# Shaping a minibinder against ribosomal protein uL18

The target is large ribosomal subunit protein uL18, a partner of 5S ribosomal RNA. The site spans several of its strands, with neighboring loops and part of a helix.

Target sequence: MITKLDKNASRKKRHARVRSKIAGTAQRPRLNVFRSNKYIYAQLIDDMNGVTLASASSMEKDFSVESTGNVEAATKVGETIAKRATENGLKSVVFDRGGYLYHGRVKALAEAARENGLQF

Starting binder sequence: SREARDIARVARIASTMIKLIGVKDEPEIIAEATRKARGRVRKGMSYMDFAYLYQAIAISILLRRMAQ

Folding the sequences together gives this model.
Amino acid sequence: MITKLDKNASRKKRHARVRSKIAGTAQRPRLNVFRSNKYIYAQLIDDMNGVTLASASSMEKDFSVESTGNVEAATKVGETIAKRATENGLKSVVFDRGGYLYHGRVKALAEAARENGLQF
Amino acid sequence: SREARDIARVARIASTMIKLIGVKDEPEIIAEATRKARGRVRKGMSYMDFAYLYQAIAISILLRRMAQ
Repeated sequence: MITKLDKNASRKKRHARVRSKIAGTAQRPRLNVFRSNKYIYAQLIDDMNGVTLASASSMEKDFSVESTGNVEAATKVGETIAKRATENGLKSVVFDRGGYLYHGRVKALAEAARENGLQF
Repeated sequence: SREARDIARVARIASTMIKLIGVKDEPEIIAEATRKARGRVRKGMSYMDFAYLYQAIAISILLRRMAQ
């Protein structure tokens, strides 16, 4: 049986290396996602200058969804962040999963962002 | 200093998120996040490692306050 410790250490190193490779710039900002049980948030971040270039969340007053933390809300957040990015002339981004698996709400947000003009 | 510059950058990013959400305690959340993040810094920590640490702390504080 292969050792679980070696696999686990390799996985942690890979995650750290991925995080260092996904730093955002003004021309290719980092699309960062975080979620709670109740809310979904996204930001386009220029890590070099320490600024957020665009953001969206399911907490916004004009955010018309039945629930703020489900797949529908994630889709709307992805659509919104992509439209705001386009308004700011941004197209190419680096997607930051933040340690989440690519399914469910994270996948829904990413796919909606792609459908609305972001490239990653 | 480099530490002060890094803190200013990550705090600015967190501030924008908190203001988007509309929580009135933004200065207090940032102050607490900065204090906690400084206590967790390790030698050799990259800027991106620190940025992820700070964001995780700020989000935790934000969610706790939103539950009040």

The 68-residue binder meets this site with helices 1 and 3. All structures and binding effects described here are predicted by a model, not measured in a laboratory. Every change is made in the binder, and each trial is compared with the parent, the best design up to that point.

## Contacts along the target's strands and Asp47 loop

The first trial, p.Ile13Ser, replaces a helix 1 isoleucine that rests against target Ile45, Gly50 and Val51. The change is predicted to impair binding severely. No reliable pose emerges, but serine is probably too small and polar to cover this nonpolar patch. Ile13 stays.

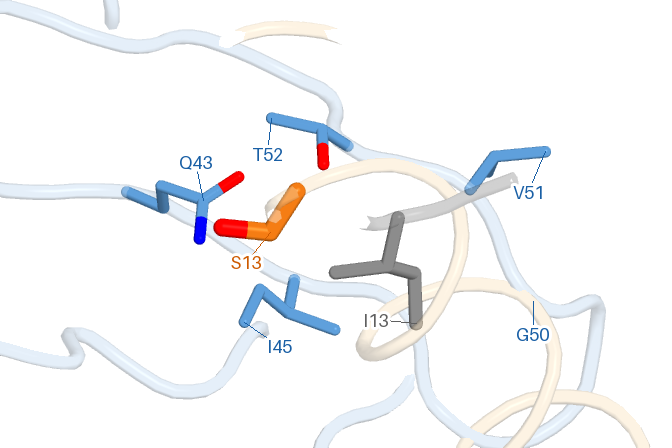
The p.Ile13Ser variant is overlaid on the parent's pose, with the old side chain gray, the new one orange, and target residues including Ile45, Gly50 and Val51 blue. Throughout, dashed lines are the polar contacts of just the one model drawn; only those that persist from model to model count as bonds in the text.

On helix 3, p.Gln55Ala shortens a glutamine that only grazes target Asn32, Phe34 and Gln43. The variant is far inferior by the score, and its placement is uncertain. Such light contacts do not explain the loss, though the amide may suit these partly polar surroundings.

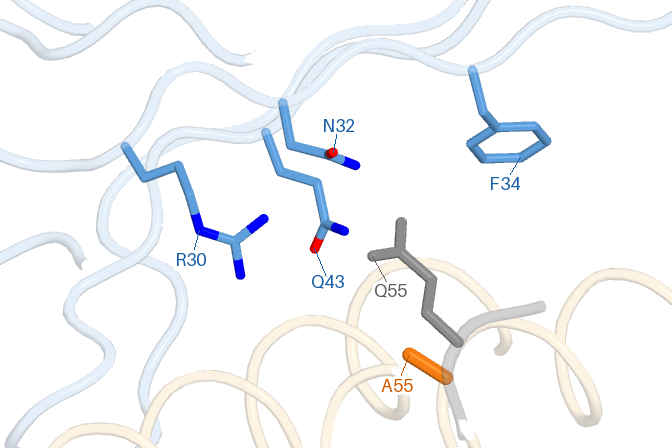
An overlay on the parent's pose shows p.Gln55Ala near target Asn32, Phe34 and Gln43.

With p.Ile21Tyr, a phenol ring replaces a helix 1 side chain lying against target Tyr41 and Met59. Predicted affinity is much lower. There is no dependable pose to inspect, but a rigid ring with a polar tip may be hard to accommodate in this parent.

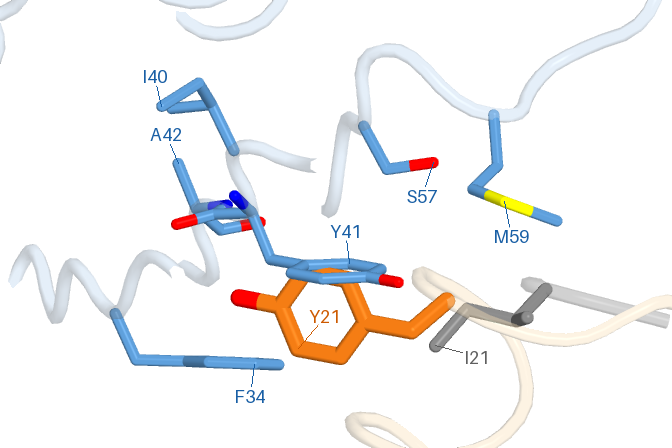
The p.Ile21Tyr variant is laid onto the parent's pose beside target Phe34, Tyr41 and Met59.

The change p.Tyr47Asn affects a helix 3 tyrosine in marginal contact with target Asp47. It is computed to be highly unfavorable, leaving the starting design as the parent. The variant cannot be placed with confidence, and the old contact explains little. Perhaps the ring supports the binder's own structure.

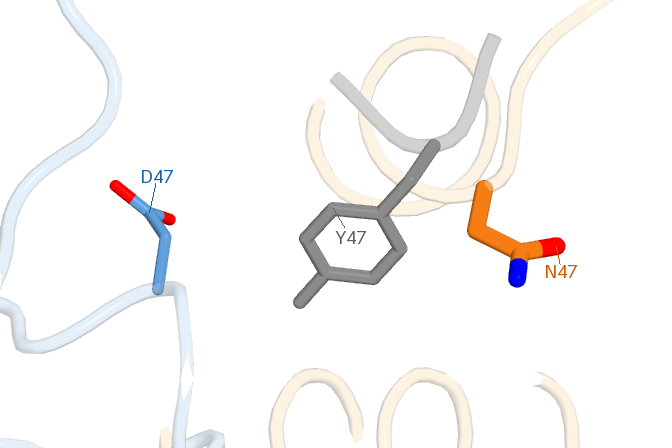
An overlay on the parent's pose shows p.Tyr47Asn beside target Asp47.

## Helix 1 opposite target Phe34, Tyr41 and Gln43

In p.Ile21Met, the isoleucine touching target Tyr41 and Met59 gives way to an unbranched side chain. This is predicted to improve binding, and the variant becomes the parent. Met21 keeps the contact with target Tyr41 and reaches Phe34 in place of Met59. Its flexibility likely lets it settle against the aromatic rings.

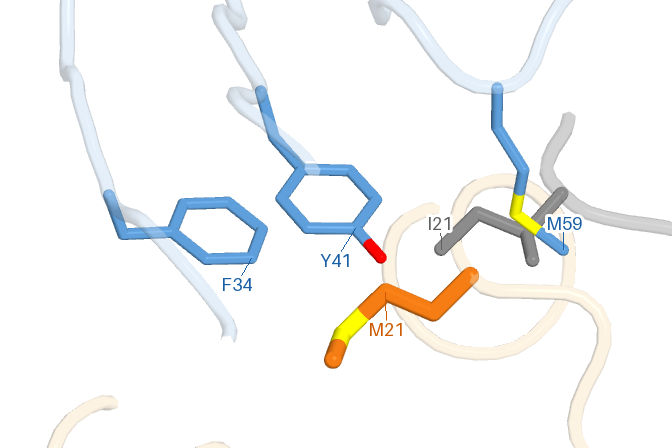
The change p.Ile21Met is shown with target Phe34, Tyr41 and Met59.

The pair p.Met17Glu/p.Met21Phe replaces two methionines that both touch target Phe34, with Met21 also meeting target Tyr41. The result is far inferior by the score and is dropped. In a shifted pose, Glu17 hydrogen-bonds to target Tyr41 and Gln43, while Phe21 lies against target Tyr41 and Ser57. Contacts elsewhere with target Gly50, Ser36 and Tyr39 disappear. Those losses may outweigh the new bonds, but neither change can be blamed individually.

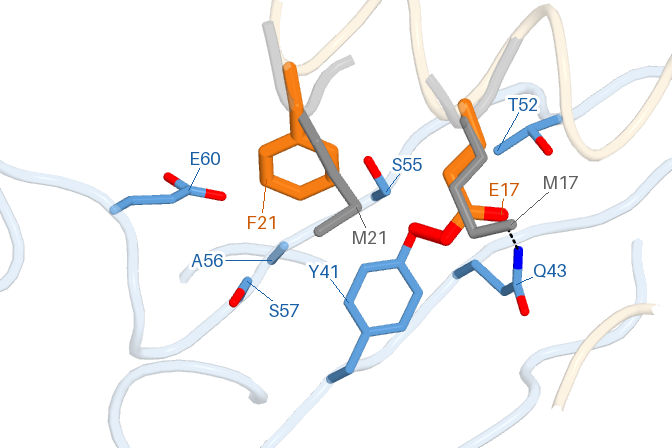
With the parent laid onto the new pose, p.Met17Glu/p.Met21Phe appears near target Tyr41, Gln43 and Ser57.

Made alone, p.Met17Gln puts a neutral amide where methionine touches target Phe34. Predicted affinity is about the same, so Met17 remains. Gln17 keeps that contact and hydrogen-bonds to target Gln43, but interactions with target Val51, Asn32 and Ser36 are lost elsewhere. The gain and the losses plausibly cancel.

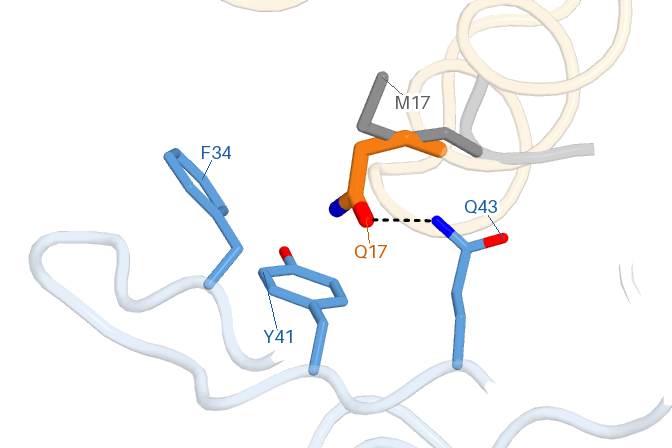
Target Phe34, Tyr41 and Gln43 are drawn around p.Met17Gln.

## The target's Ser55 strand and Ser36 loop

The trial p.Leu20Gln/p.Leu63Glu makes two leucine positions polar. Leu20 on helix 1 sits against target Tyr41, Ser55 and Ser57, and Leu63 on helix 3 touches target Ser36. The pair is computed to be strongly favorable, and both changes are carried forward.

The pose shifts, with Gln20 hydrogen-bonding to target Ser55. Glu63 bonds to target Ser36 and Tyr41 and leans on Tyr39. The backbone of binder Ile13 also gains a bond to target Thr52, and binder Gln55 engages target Gln43 and Phe34, although some packing is lost elsewhere. Hydroxyl groups on the target offer bonds that leucine's side chain cannot make, which likely explains the gain. How the credit divides between the changes is unknown.

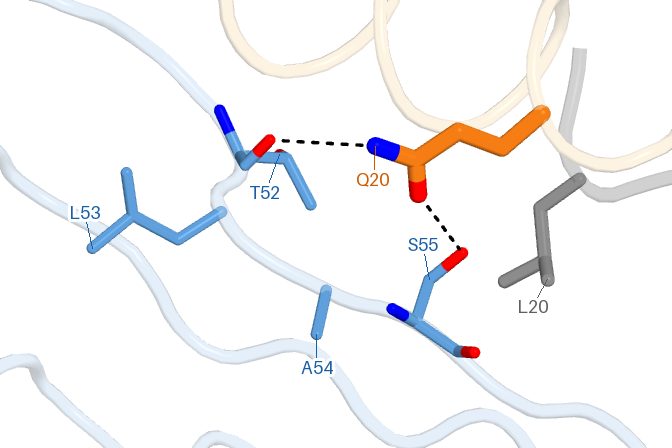
The change p.Leu20Gln appears beside target Thr52 through Ser55, with the parent laid onto the new pose.

In p.Gln55Asp/p.Glu63Phe, both changes fall on helix 3. Gln55 bonds to target Asn32 and Gln43 and touches Phe34, while Glu63 bonds to target Ser36 and Tyr41 and touches Tyr39. Predicted affinity is lower, and the parent stands. Asp55 retains only target Phe34, and Phe63 rests on target Arg35, Ser36 and Tyr39. The binder also moves, losing bonds to target Thr52 and Ser55. The added packing apparently cannot replace the hydrogen bonds.

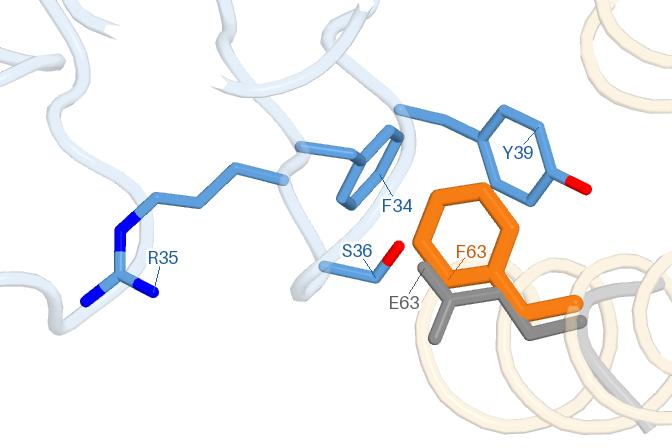
With the parent laid onto the new pose, p.Glu63Phe is shown near target Arg35, Ser36 and Tyr39.

## Along helix 3

The change p.Phe50Ile alters a residue that has no persistent contact with the target. The variant is superior by the score and becomes the parent. Ile50 makes no lasting contact either. Elsewhere, binder Met17 gains packing against target Thr52, and binder Arg12 loses a bond to the backbone of target Gly50. These contacts leave the gain unexplained, though altered packing within the binder is one possibility.

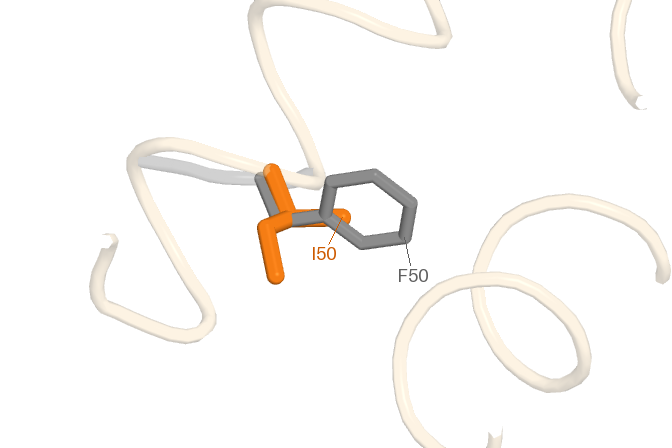
The change p.Phe50Ile is shown with no target residue near enough to draw.

Next, p.Tyr47Phe removes the hydroxyl from a tyrosine that now both touches and hydrogen-bonds to target Asp47. The change is computed to be neutral, and Tyr47 is retained. Phe47 keeps the packing without the bond. Together with the earlier asparagine result, this suggests that the ring matters more than its hydroxyl.

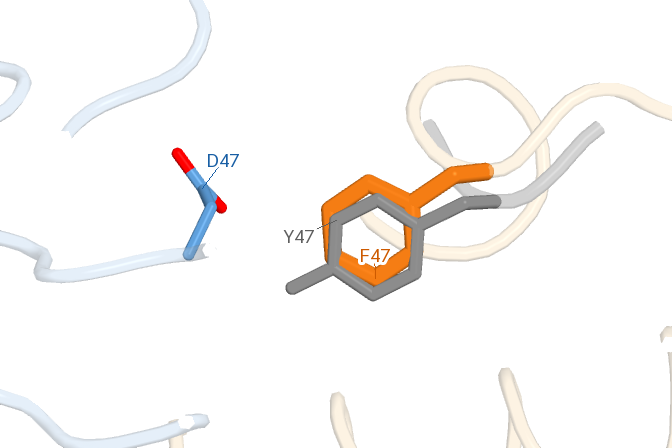
Target Asp47 is drawn beside p.Tyr47Phe.

With p.Gln55Arg, a longer, positive side chain replaces the glutamine that bonds to target Asn32 and Gln43 and rests on Phe34. This is predicted to impair binding and is not kept. Arg55 preserves the interactions with target Asn32 and Phe34 but loses Gln43. Glutamine probably fits better because its compact amide can both donate and accept hydrogen bonds, whereas arginine's side chain only donates.

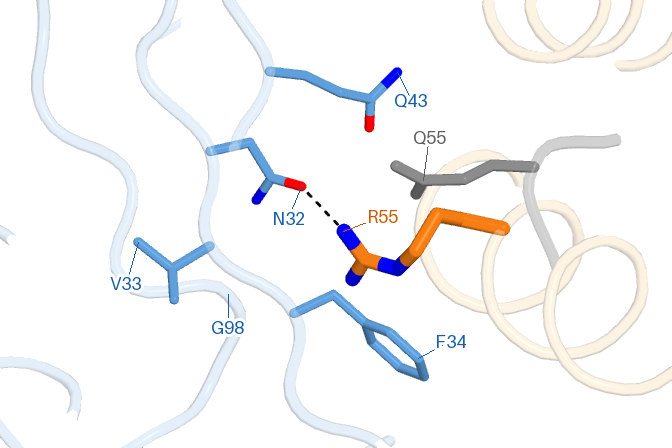
The change p.Gln55Arg is shown among target Asn32, Phe34 and Gln43.

The trial p.Glu63Tyr exchanges the glutamate bonded to target Ser36 and Tyr41, and touching Tyr39, for an aromatic residue. Predicted affinity is far lower, so Glu63 stays. Tyr63 merely brushes target Asn37 and Lys38, and helix 1 loses bonds to the backbone of target Asp47 and Thr52. A hydroxyl on a bulky ring seems unable to take over the carboxylate's bridging role.

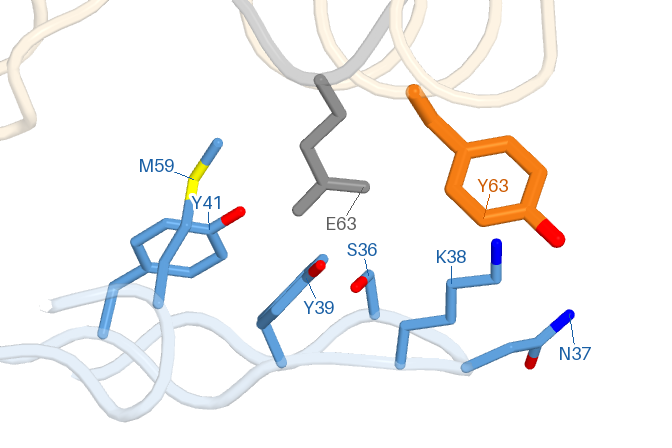
Target Ser36, Asn37, Lys38 and Tyr41 are drawn near p.Glu63Tyr.

Toward the other end of helix 3, p.Met48Tyr replaces a methionine nestled against target Ile22 and Arg30. The variant is comparable by the score, and the parent is unchanged. Tyr48 keeps both contacts, adds target Arg19 and bonds to the backbone of target Ala23. The position appears to have room for a ring, although the extra contacts bring no clear predicted benefit.

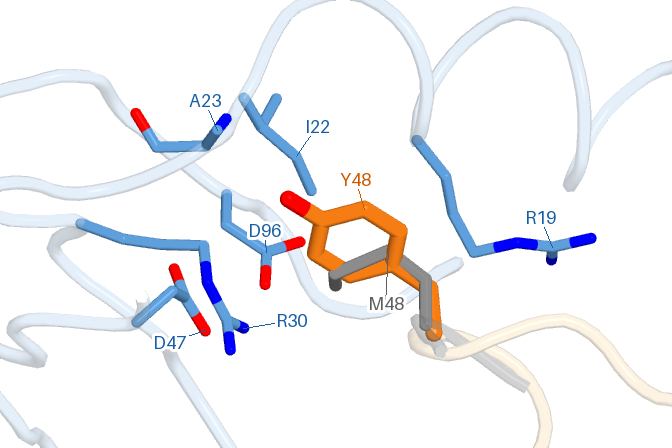
The change p.Met48Tyr is shown with target Arg19, Ile22, Ala23 and Arg30.

The change p.Glu63Asp keeps the charge but shortens the side chain that links target Ser36 and Tyr41. It is computed to be strongly unfavorable and is discarded. Asp63 touches target Ser36 and Asn37 and bonds to the latter's backbone instead of the original partners. Binder Thr16 also loses its hold on target Val51 and Thr52. Negative charge alone seems insufficient without glutamate's reach.

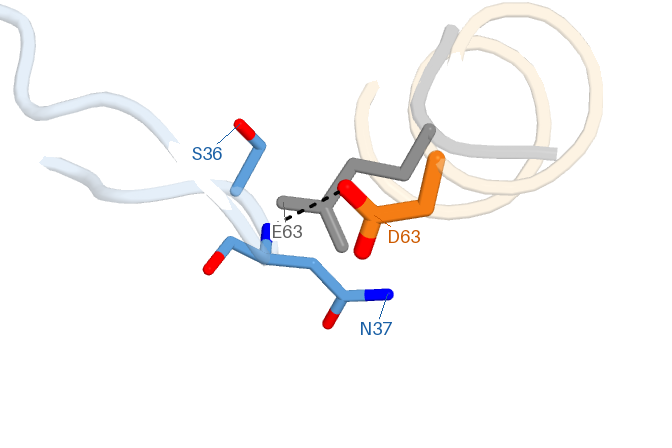
With the parent laid onto the new pose, p.Glu63Asp appears beside target Ser36 and Asn37.

## Helix 1 beside target Met59

The trial p.Met21Phe introduces phenylalanine on its own, where methionine now touches only target Met59. Predicted affinity is essentially unchanged, and Met21 is kept. Phe21 spreads across target Tyr41, Ser55, Ala56, Ser57, Met59 and Glu60, so a ring appears to fit without adding much. Because the parent differs, this does not establish that Glu17 caused the earlier loss with p.Met17Glu/p.Met21Phe.

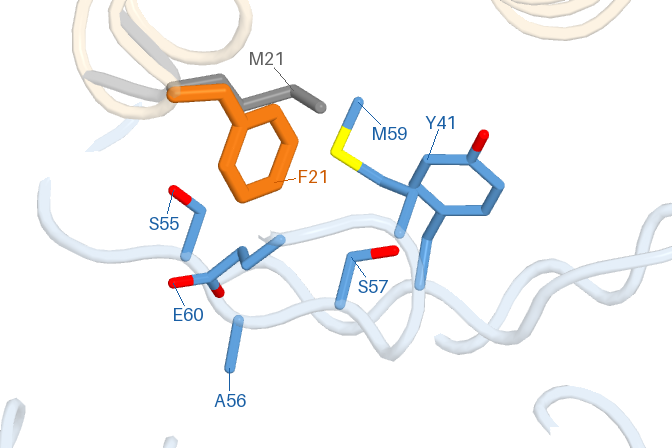
Target Tyr41, Ser57, Met59 and Glu60 are drawn around p.Met21Phe.

## The interface as a whole

The best design overall carries p.Leu20Gln/p.Ile21Met/p.Phe50Ile/p.Leu63Glu. It is far superior to the starting design by the score, and its interface is predicted with confidence.

Final binder sequence: SREARDIARVARIASTMIKQMGVKDEPEIIAEATRKARGRVRKGMSYMDIAYLYQAIAISILERRMAQ

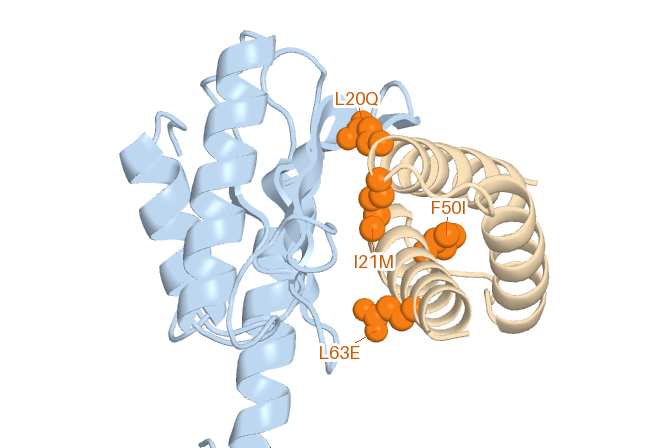
The final complex shows the target in pale blue and the binder in pale orange, with the side chains changed by p.Leu20Gln/p.Ile21Met/p.Phe50Ile/p.Leu63Glu as orange spheres.

The predictions favor nonpolar packing combined with well-placed hydrogen bonds. On helix 1, that means hydrophobic Ile13 against target Ile45, Gly50 and Val51, and methionine at position 21, with phenylalanine comparable in the final setting. Gln20 bonds along the target's Thr52 to Ser55 strand, though its benefit is seen only together with Glu63.

On helix 3, they favor an aromatic ring at position 47, glutamine at 55 between target Asn32 and Gln43, and glutamate at 63 reaching target Ser36 and Tyr41. Isoleucine is preferred to phenylalanine at 50, outside the direct contacts. Binder Asp49 forms a salt bridge with target Arg19, and binder Tyr52 bonds to target Asp96, but neither is tested. Binder positions 17 and 48 allow some latitude, accepting glutamine and tyrosine respectively.

The predictions disfavor serine at binder position 13, tyrosine at 21, asparagine at 47, and replacements at 55 or 63 that give up the length or hydrogen-bonding pattern of glutamine and glutamate.